Client: The target is holo-[acyl-carrier-protein] synthase from Candidatus Pelagibacterales.

Target sequence: MRIVGIGVDIIENKRIKNSLKNLKFRKRIYSTKELAQSSLSKNKVGFFSKRFAAKEAFAKALGTGFSGNLNFKDIEIVNDKKGKPYYLKSKKISKIIHKNFNIKKYNCFLSISDEKDYSTAFTIIQSI

Starting nanobody: QVQLVESGGGLVQTGDSLRLSCAASGRIDNIVVMGWFRQAPGKERELVAAIIVALGLTYYADFAKGRFTISRDNAKNMLYLRMSSLKPEDTAVYYCAAITASKDKKYYQIENYWGQGTQVTVSS

Backbone model:
């Protein structure tokens, strides 16, 4: 196992609260699945803030940020049966990881934390 | 080079507490993240907890939240993991890890350093 990328992001929840007022912002940043999942959340600002931080952390772990063909909504966060958040694998993301790190098999770690005013995310990309 | 030496593992009973220690030495100036990973038999190595060295920010895997605490003594270059309310599922080899980042050659380089691991066994 070799760690090839790491990323950390911290975002103020009120920045996201204000940005969520804009429908174009919501549709640009969050996938259809994530928007649907938000309807089940009792804390919508927290839900979106955590995902925004996770997307930023992932882009940082790639080492290239949101350049070229990579958009925020291409990085999707879902929950497993136990409610654990993880990055959804996709062909687009796998191609980017292969291009950036020359690896075909990989895992991504995601840890999300929130405070009253902030959401943070920590990401590790590792080769298998 | 960074050298990491873990200690504090052992056999304990369900519900017990245990503190793991990791001494870091060598060229430690470029360490940006330290963490604990674990590997149970037949499973892949997984993150338990991490600390961002410069900021002191901590991150935990979901299974560790509320039970485990990562901490660092900067003066002694020691990393700790206090584990409480231990369960048989926590049985694994625990590894200390250090991740360095440098810009020495105009490129950002990530290097991983690992200890040899310390066994934690939690009996029912």
């Amino acid at each position: 196992m070799r760690i090839v990328g790491i990323g950390v992001d911290i975002i103020e929840n009120k920045r996201i609260k204000n940005s969520l007022k804009n429908l174009k912002f919501r549709k640009r940043i969050y996938s259809t699945k994530e928007l649907a999942q938000s309807s089940l959340s009792k804390n919508k600002v927290g839900f979106f803030s955590k995902r925004f931080a996770a997307k930023e952390a992932f882009a940082k772990a790639l080492g290239t940020g949101f350049s070229g063909n990579l958009n925020f909504k291409d990085i999707e966060i879902v929950n497993d049966k136990k409610g654990k958040p993880y990055y959804l694998k996709s062909k687009k993301i796998s191609k980017i990881i292969h291009k950036n790190f020359n690896i075909k098999k990989y895992n991504c770690f995601l840890s999300i934390s929130d405070e009253k005013d902030y959401s943070t995310a920590f990401t590790i990309i590792q080769s298998i | 080079q960074v050298q990491l030496v873990e200690s504090g593992g052992g056999l304990v009973q369900t519900g017990d507490s245990l503190r793991l220690s990791c001494a870091a030495s060598g060229r430690i100036d470029n360490i940006v993240v330290m963490g604990w990973f674990r590997q149970a038999p037949g499973k892949e190595r997984e993150l338990v907890a991490a600390i961002i060295v410069a900021l002191g920010l901590t991150y935990y895997a979901d299974f560790a939240k509320g039970r485990f605490t990562i901490s660092r003594d900067n003066a002694k270059n020691m990393l700790y993991l206090r584990m409480s309310s231990l369960k048989p599922e926590d049985t694994a080899v625990y590894y200390c890890a250090a991740i360095t980042a440098s810009k020495d050659k105009k490129y950002y380089q990530i290097e991983n350093y690992w200890g040899q691991g310390t066994q934690v066994t939690v009996s029912s």

Consultant: The structures and binding effects here are all predictions, obtained by assessing modelled interfaces rather than by measurement.

Client: Numbering sequentially along each chain, what do the nanobody mutations Y59F and N112K do?

Consultant: This candidate is predicted to bind far worse. In the starting design, Y59 in CDR2 lies against target V8, S111, T120, A121 and F122, while N112 in CDR3 hydrogen-bonds to the target's I3 backbone. With the hydroxyl removed and a long lysine added, no reliable binding arrangement emerges. Either mutation could be responsible.

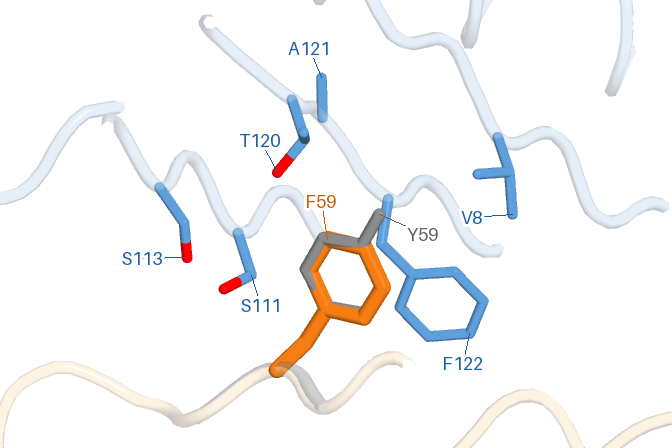
Y59F, overlaid on the parent's pose near target V8, S111, T120 and F122, with the old side chain gray, the new orange and target residues blue. Dashes in these pictures mark polar contacts in a single prediction; only those that persist from model to model count as bonds in the text.

Client: What about Y108P and I110Y in CDR3?

Consultant: They are predicted to improve binding. I110 only grazes target I3, V4 and I6, whereas Y110 rests against G5 and I6 and makes a backbone hydrogen bond to R2. A broad ring plausibly covers this strand better. Position 108 has no consistent contact either way, though proline might help by stiffening the loop. Both mutations enter the parent sequence.

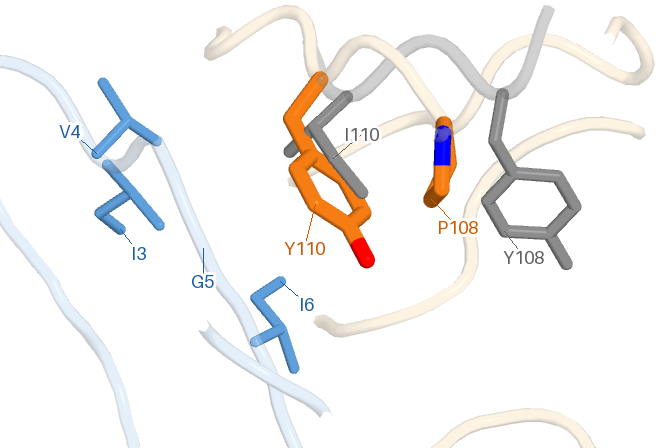
I110Y and Y108P, with target I3, V4, G5 and I6.

Client: And A50S with Y110V?

Consultant: The pair is computed to be highly unfavorable, leaving no dependable pose. Serine adds polarity where A50 in CDR2 meets target F122, and valine removes the ring covering target G5 and I6. Either could undermine the fit.

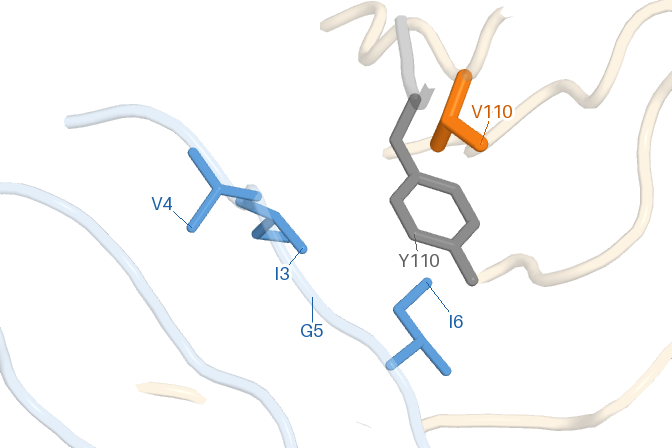
Y110V, overlaid on the parent's pose beside target I3 through I6.

Client: How do L57F and Y110F fare?

Consultant: Binding is predicted to weaken sharply. Yet F57 in CDR2 still meets target I10, and F110 keeps the tyrosine's contacts with target R2, G5 and I6. The contacts don't explain the drop.

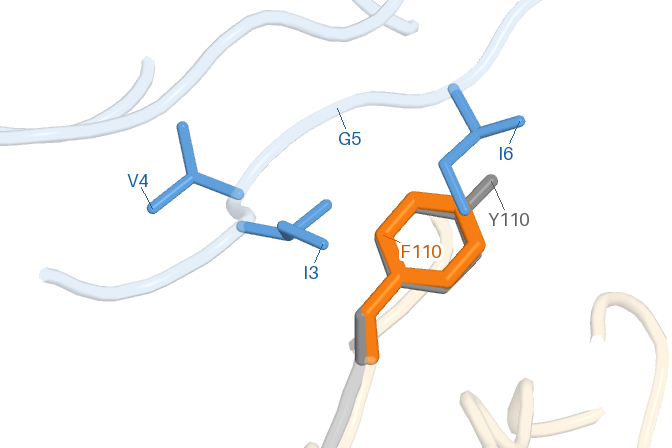
Y110F beside target I3 through I6.

Client: Suppose L57F comes with A50G?

Consultant: That candidate is much less likely to bind, by the model, and finds no convincing placement. Glycine removes the methyl group touching target F122, and phenylalanine adds bulk by target I10. Both L57F candidates suffer, which casts suspicion on that ring without isolating it.

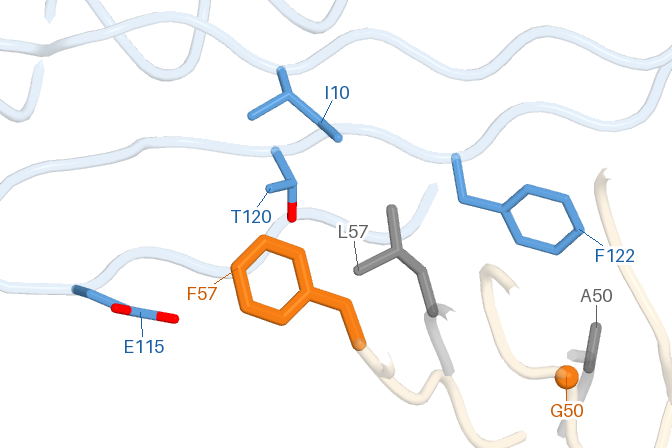
L57F and A50G, with target I10, E115, T120 and F122.

Client: What happens with L57R and Y107P?

Consultant: On this parent sequence, they are predicted to impair binding severely. L57 lies against target I10, and Y107 in CDR3 against target G63 and T64. The candidate's pose is too uncertain to say what the replacements touch.

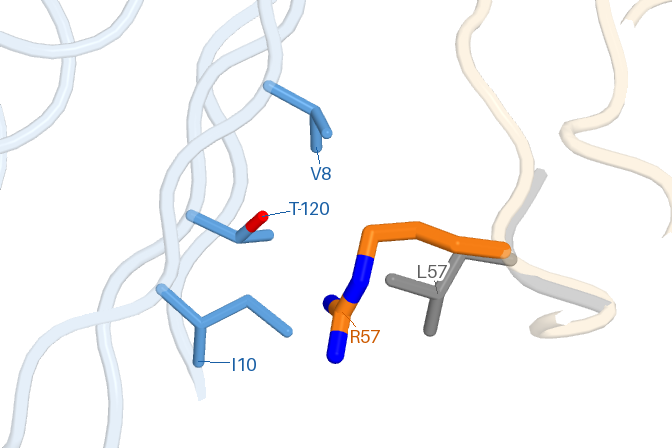
L57R, overlaid on the parent's pose near target V8, I10 and T120.

Client: How about I52V and T58A in CDR2?

Consultant: This candidate is predicted to bind better. The smaller V52 keeps the contact with target F122 and also meets V8, as the nanobody's L55 now does. Position 58 has no lasting contact before or after. Trimming these side chains may let the loop settle against the hydrophobic strands. Both join the parent sequence.

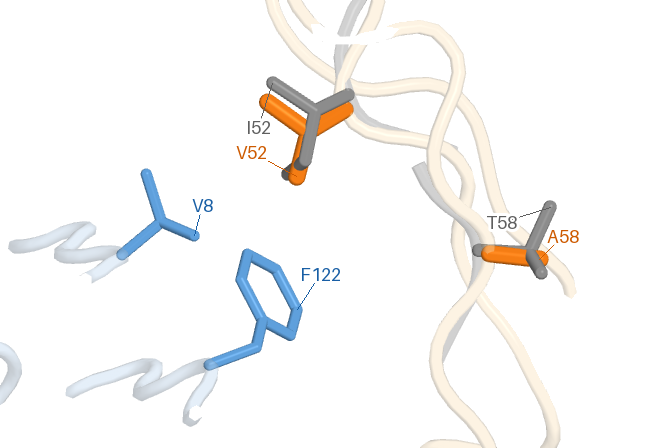
I52V and T58A, with target V8 and F122.

Client: And S102I with N112G in CDR3?

Consultant: They are predicted to weaken binding greatly. N112 touches target R2 and I3 and hydrogen-bonds to the I3 backbone, but glycine merely brushes I3. The nanobody's F37 also loses target M1 and I3, and L55 loses V8. Position 102 makes no regular contact either way, so the missing side chain at 112 is the likelier cause.

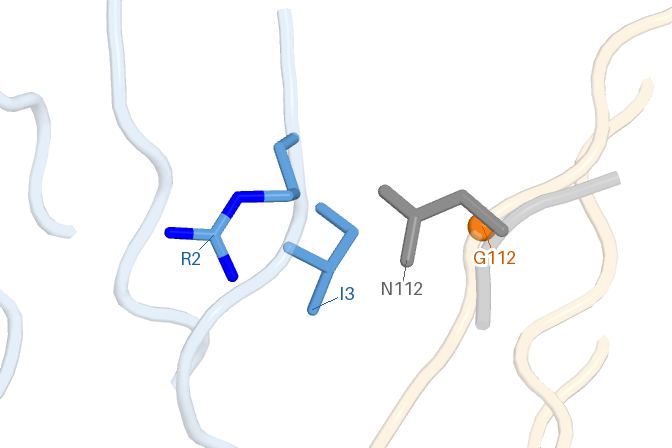
N112G beside target R2 and I3.

Client: What do L55Y and I99L do?

Consultant: The model makes binding much less likely. Y55 keeps target V8 and adds I10, while L99 in CDR3 meets target I3 and I6 as isoleucine does. These contacts offer no clear reason for the decline.

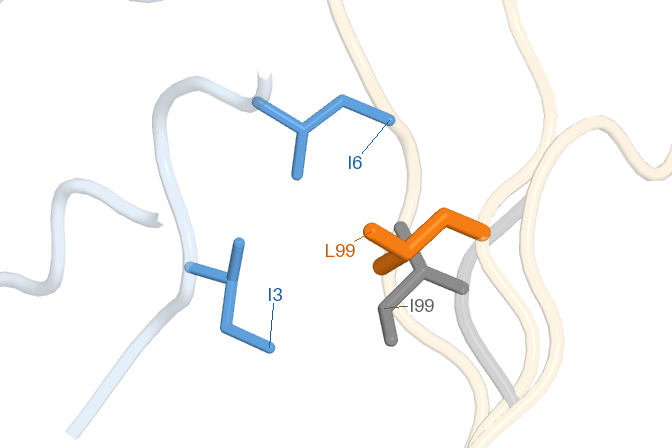
I99L beside target I3 and I6.

Client: What about V33M and N112D?

Consultant: Together they are computed to be very unfavorable, with no trustworthy pose. V33 in CDR1 sits against target I6 and F122, where a longer methionine may not fit. Aspartate keeps asparagine's shape but brings a charge near the target's I3 backbone. This candidate cannot separate the effects.

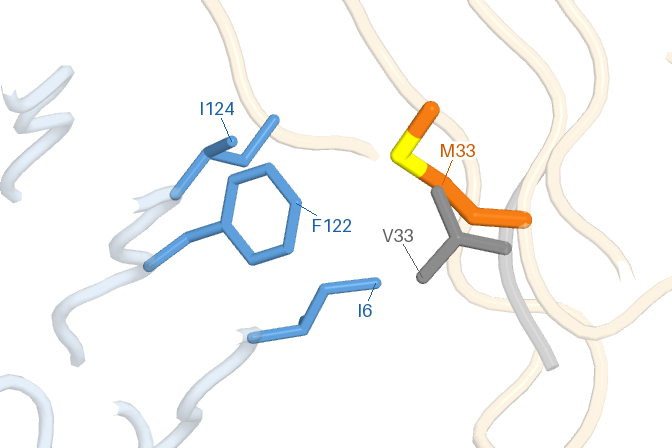
V33M near target I6, F122 and I124.

Client: And L57M with Y59V?

Consultant: Predicted binding is far worse. M57 trades leucine's faint contact with target I10 for one with T120. Y59 in the parent sequence spans target V8, S111, T120 and F122 and hydrogen-bonds to T120, but valine retains only F122. The nanobody's A50 and L55 also lose target F122 and V8, respectively. Valine is probably too short to fill the tyrosine's place.

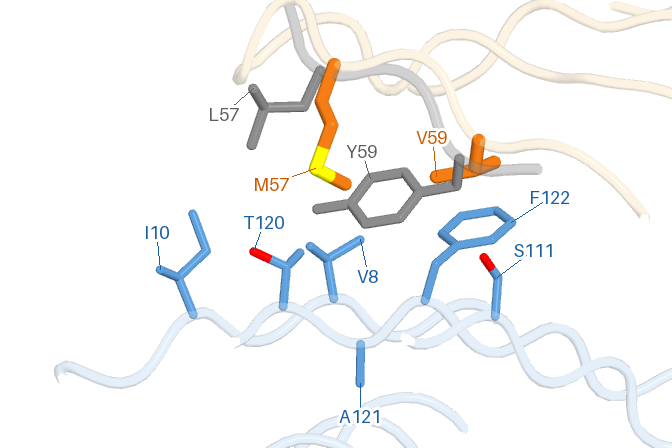
Y59V and L57M, with target V8, I10, S111, T120 and F122.

Client: How do V33P and Y59W compare?

Consultant: They are predicted to impair binding heavily, and the complex has no well-defined arrangement. Proline could distort the backbone facing target I6 and F122. Tryptophan is aromatic, but bulkier than tyrosine and without its hydroxyl for target T120.

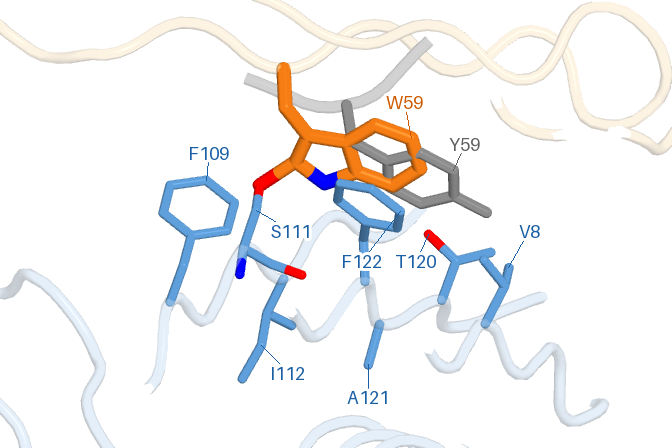
Y59W near target V8, F109, S111, T120 and F122.

Client: What do L57R and Y107P do on the current parent sequence?

Consultant: Here they are predicted to strengthen binding. R57 replaces a glancing contact with target I10 by a salt bridge to target E115, and P107 rests on target G63, which tyrosine now only skims. The earlier candidate with this pair lacks I52V and T58A, so those mutations may position CDR2 for arginine to reach the acid. The parent sequence takes both new mutations.

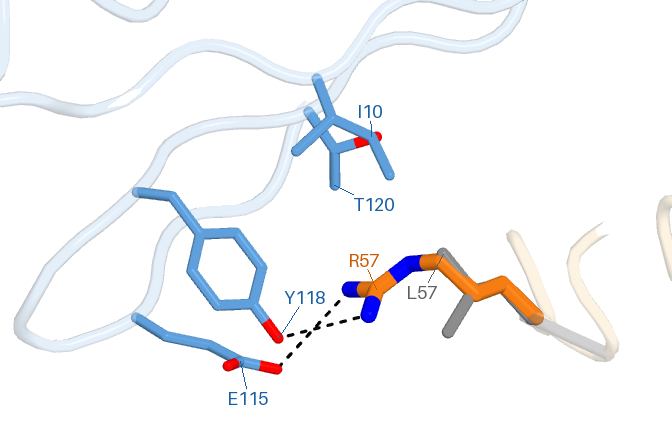
L57R near target I10, E115, Y118 and T120.

Client: And I31V with N112D?

Consultant: Predicted binding is essentially unchanged. D112 keeps the contacts with target R2 and I3, including the hydrogen bond, and position 31 in CDR1 has no stable contact. In the framework, E44 gains a hydrogen bond to target N107, while F37 loses target M1 and I3 and L47 loses I124. Aspartate seems tolerable here, which points toward V33M in the earlier pairing, although that parent sequence differs. Neither mutation is kept.

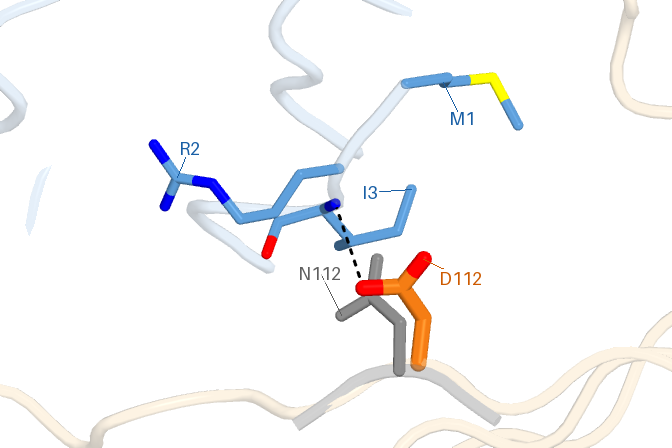
N112D beside target M1, R2 and I3.

Client: What if N112D comes with A101R?

Consultant: That combination is predicted to bind worse. D112 holds target I3 and the hydrogen bond but loses R2. Again the nanobody's E44 gains target N107 while F37 loses M1 and I3. Position 101 in CDR3 has no persistent contact as either residue, so any harm from arginine is probably indirect.

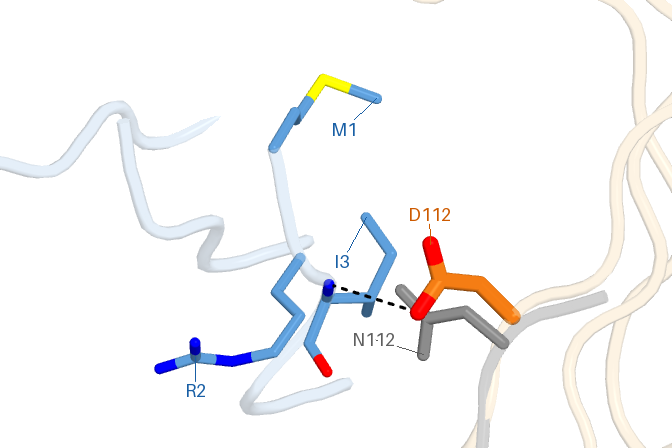
N112D with target M1, R2 and I3.

Client: How about K103R and Q109R in CDR3?

Consultant: They are computed to be unfavorable. Neither position consistently touches the target before or after, but the salt bridge from R57 to target E115 disappears. That loss may account for the decline, though how these mutations cause it is unclear.

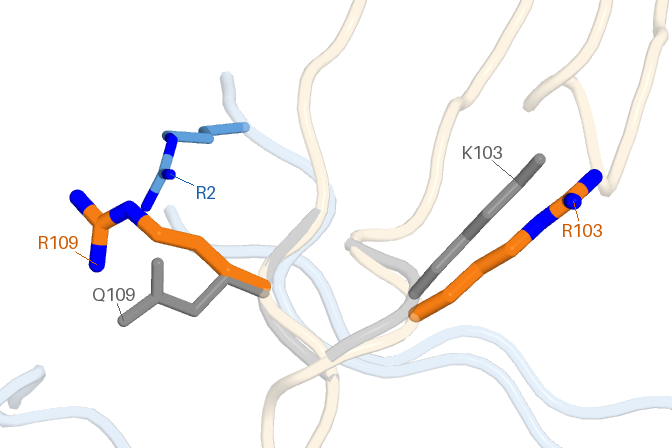
Q109R and K103R, with target R2.

Client: And P107L with N112F?

Consultant: This candidate is far less likely to bind, by the model, and lacks a credible pose. Leucine gives up proline's rigidity beside target G63. Phenylalanine's side chain is bulky and cannot hydrogen-bond to the target's I3 backbone. Both could contribute.

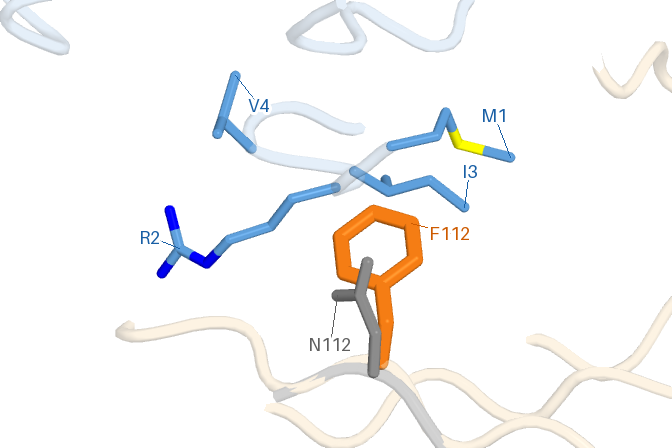
N112F, overlaid on the parent's pose near target M1 through V4.

Client: What about Y59R and N112S?

Consultant: They are predicted to weaken binding drastically, with no clear placement on the target. Arginine puts a flexible, charged side chain where the ring meets target V8 and F122, and serine may be too short to reach the target's I3 backbone.

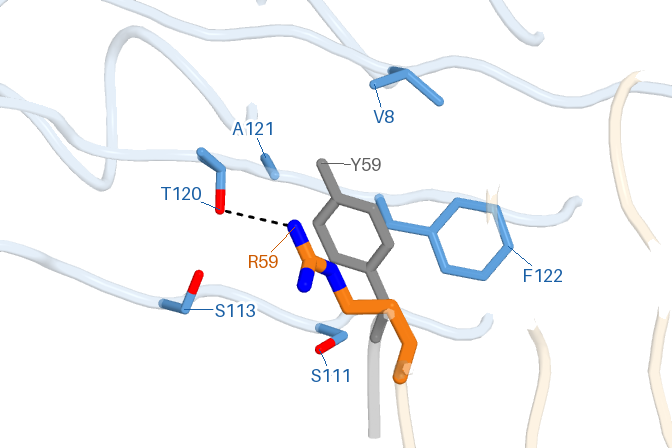
Y59R near target V8, S111, T120 and F122.

Client: Which design comes out best overall?

Consultant: The one carrying I52V, L57R, T58A, Y107P, Y108P and I110Y. It is predicted to bind far better than the starting nanobody, with a confidently modelled interface.

Its sequence is: QVQLVESGGGLVQTGDSLRLSCAASGRIDNIVVMGWFRQAPGKERELVAAIVVALGRAYYADFAKGRFTISRDNAKNMLYLRMSSLKPEDTAVYYCAAITASKDKKPPQYENYWGQGTQVTVSS

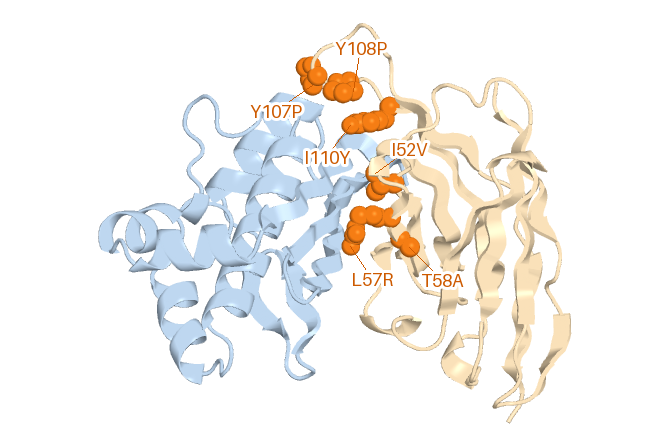
The final complex, with the target pale blue, the nanobody pale orange and side chains that differ from the start as orange spheres.

Client: So what does this target want from a binder?

Consultant: The predictions favor close, largely hydrophobic coverage of its strands. Compact nanobody side chains V33, A50 and V52 surround target F122, L55 meets V8, and I99 meets I3 and I6. The framework contributes too, with F37, R45 and W114 around target M1, and L47 against F109 and I124.

They also favor tyrosine at 59, covering target V8 and F122 while hydrogen-bonding to T120, and at 110, lying along target V4 to I6. Position 112 suits asparagine, or possibly aspartate, hydrogen-bonding to the target's I3 backbone. Arginine at 57 pairs with target E115 and is favored alongside P107, but only with V52 and A58 present.

The predictions discourage replacing either tyrosine, altering V33 or A50, putting aromatic rings at 55 or 57, greatly resizing residue 112, or adding arginines to CDR3. Because the mutations come in pairs, each preference for a single position remains an inference.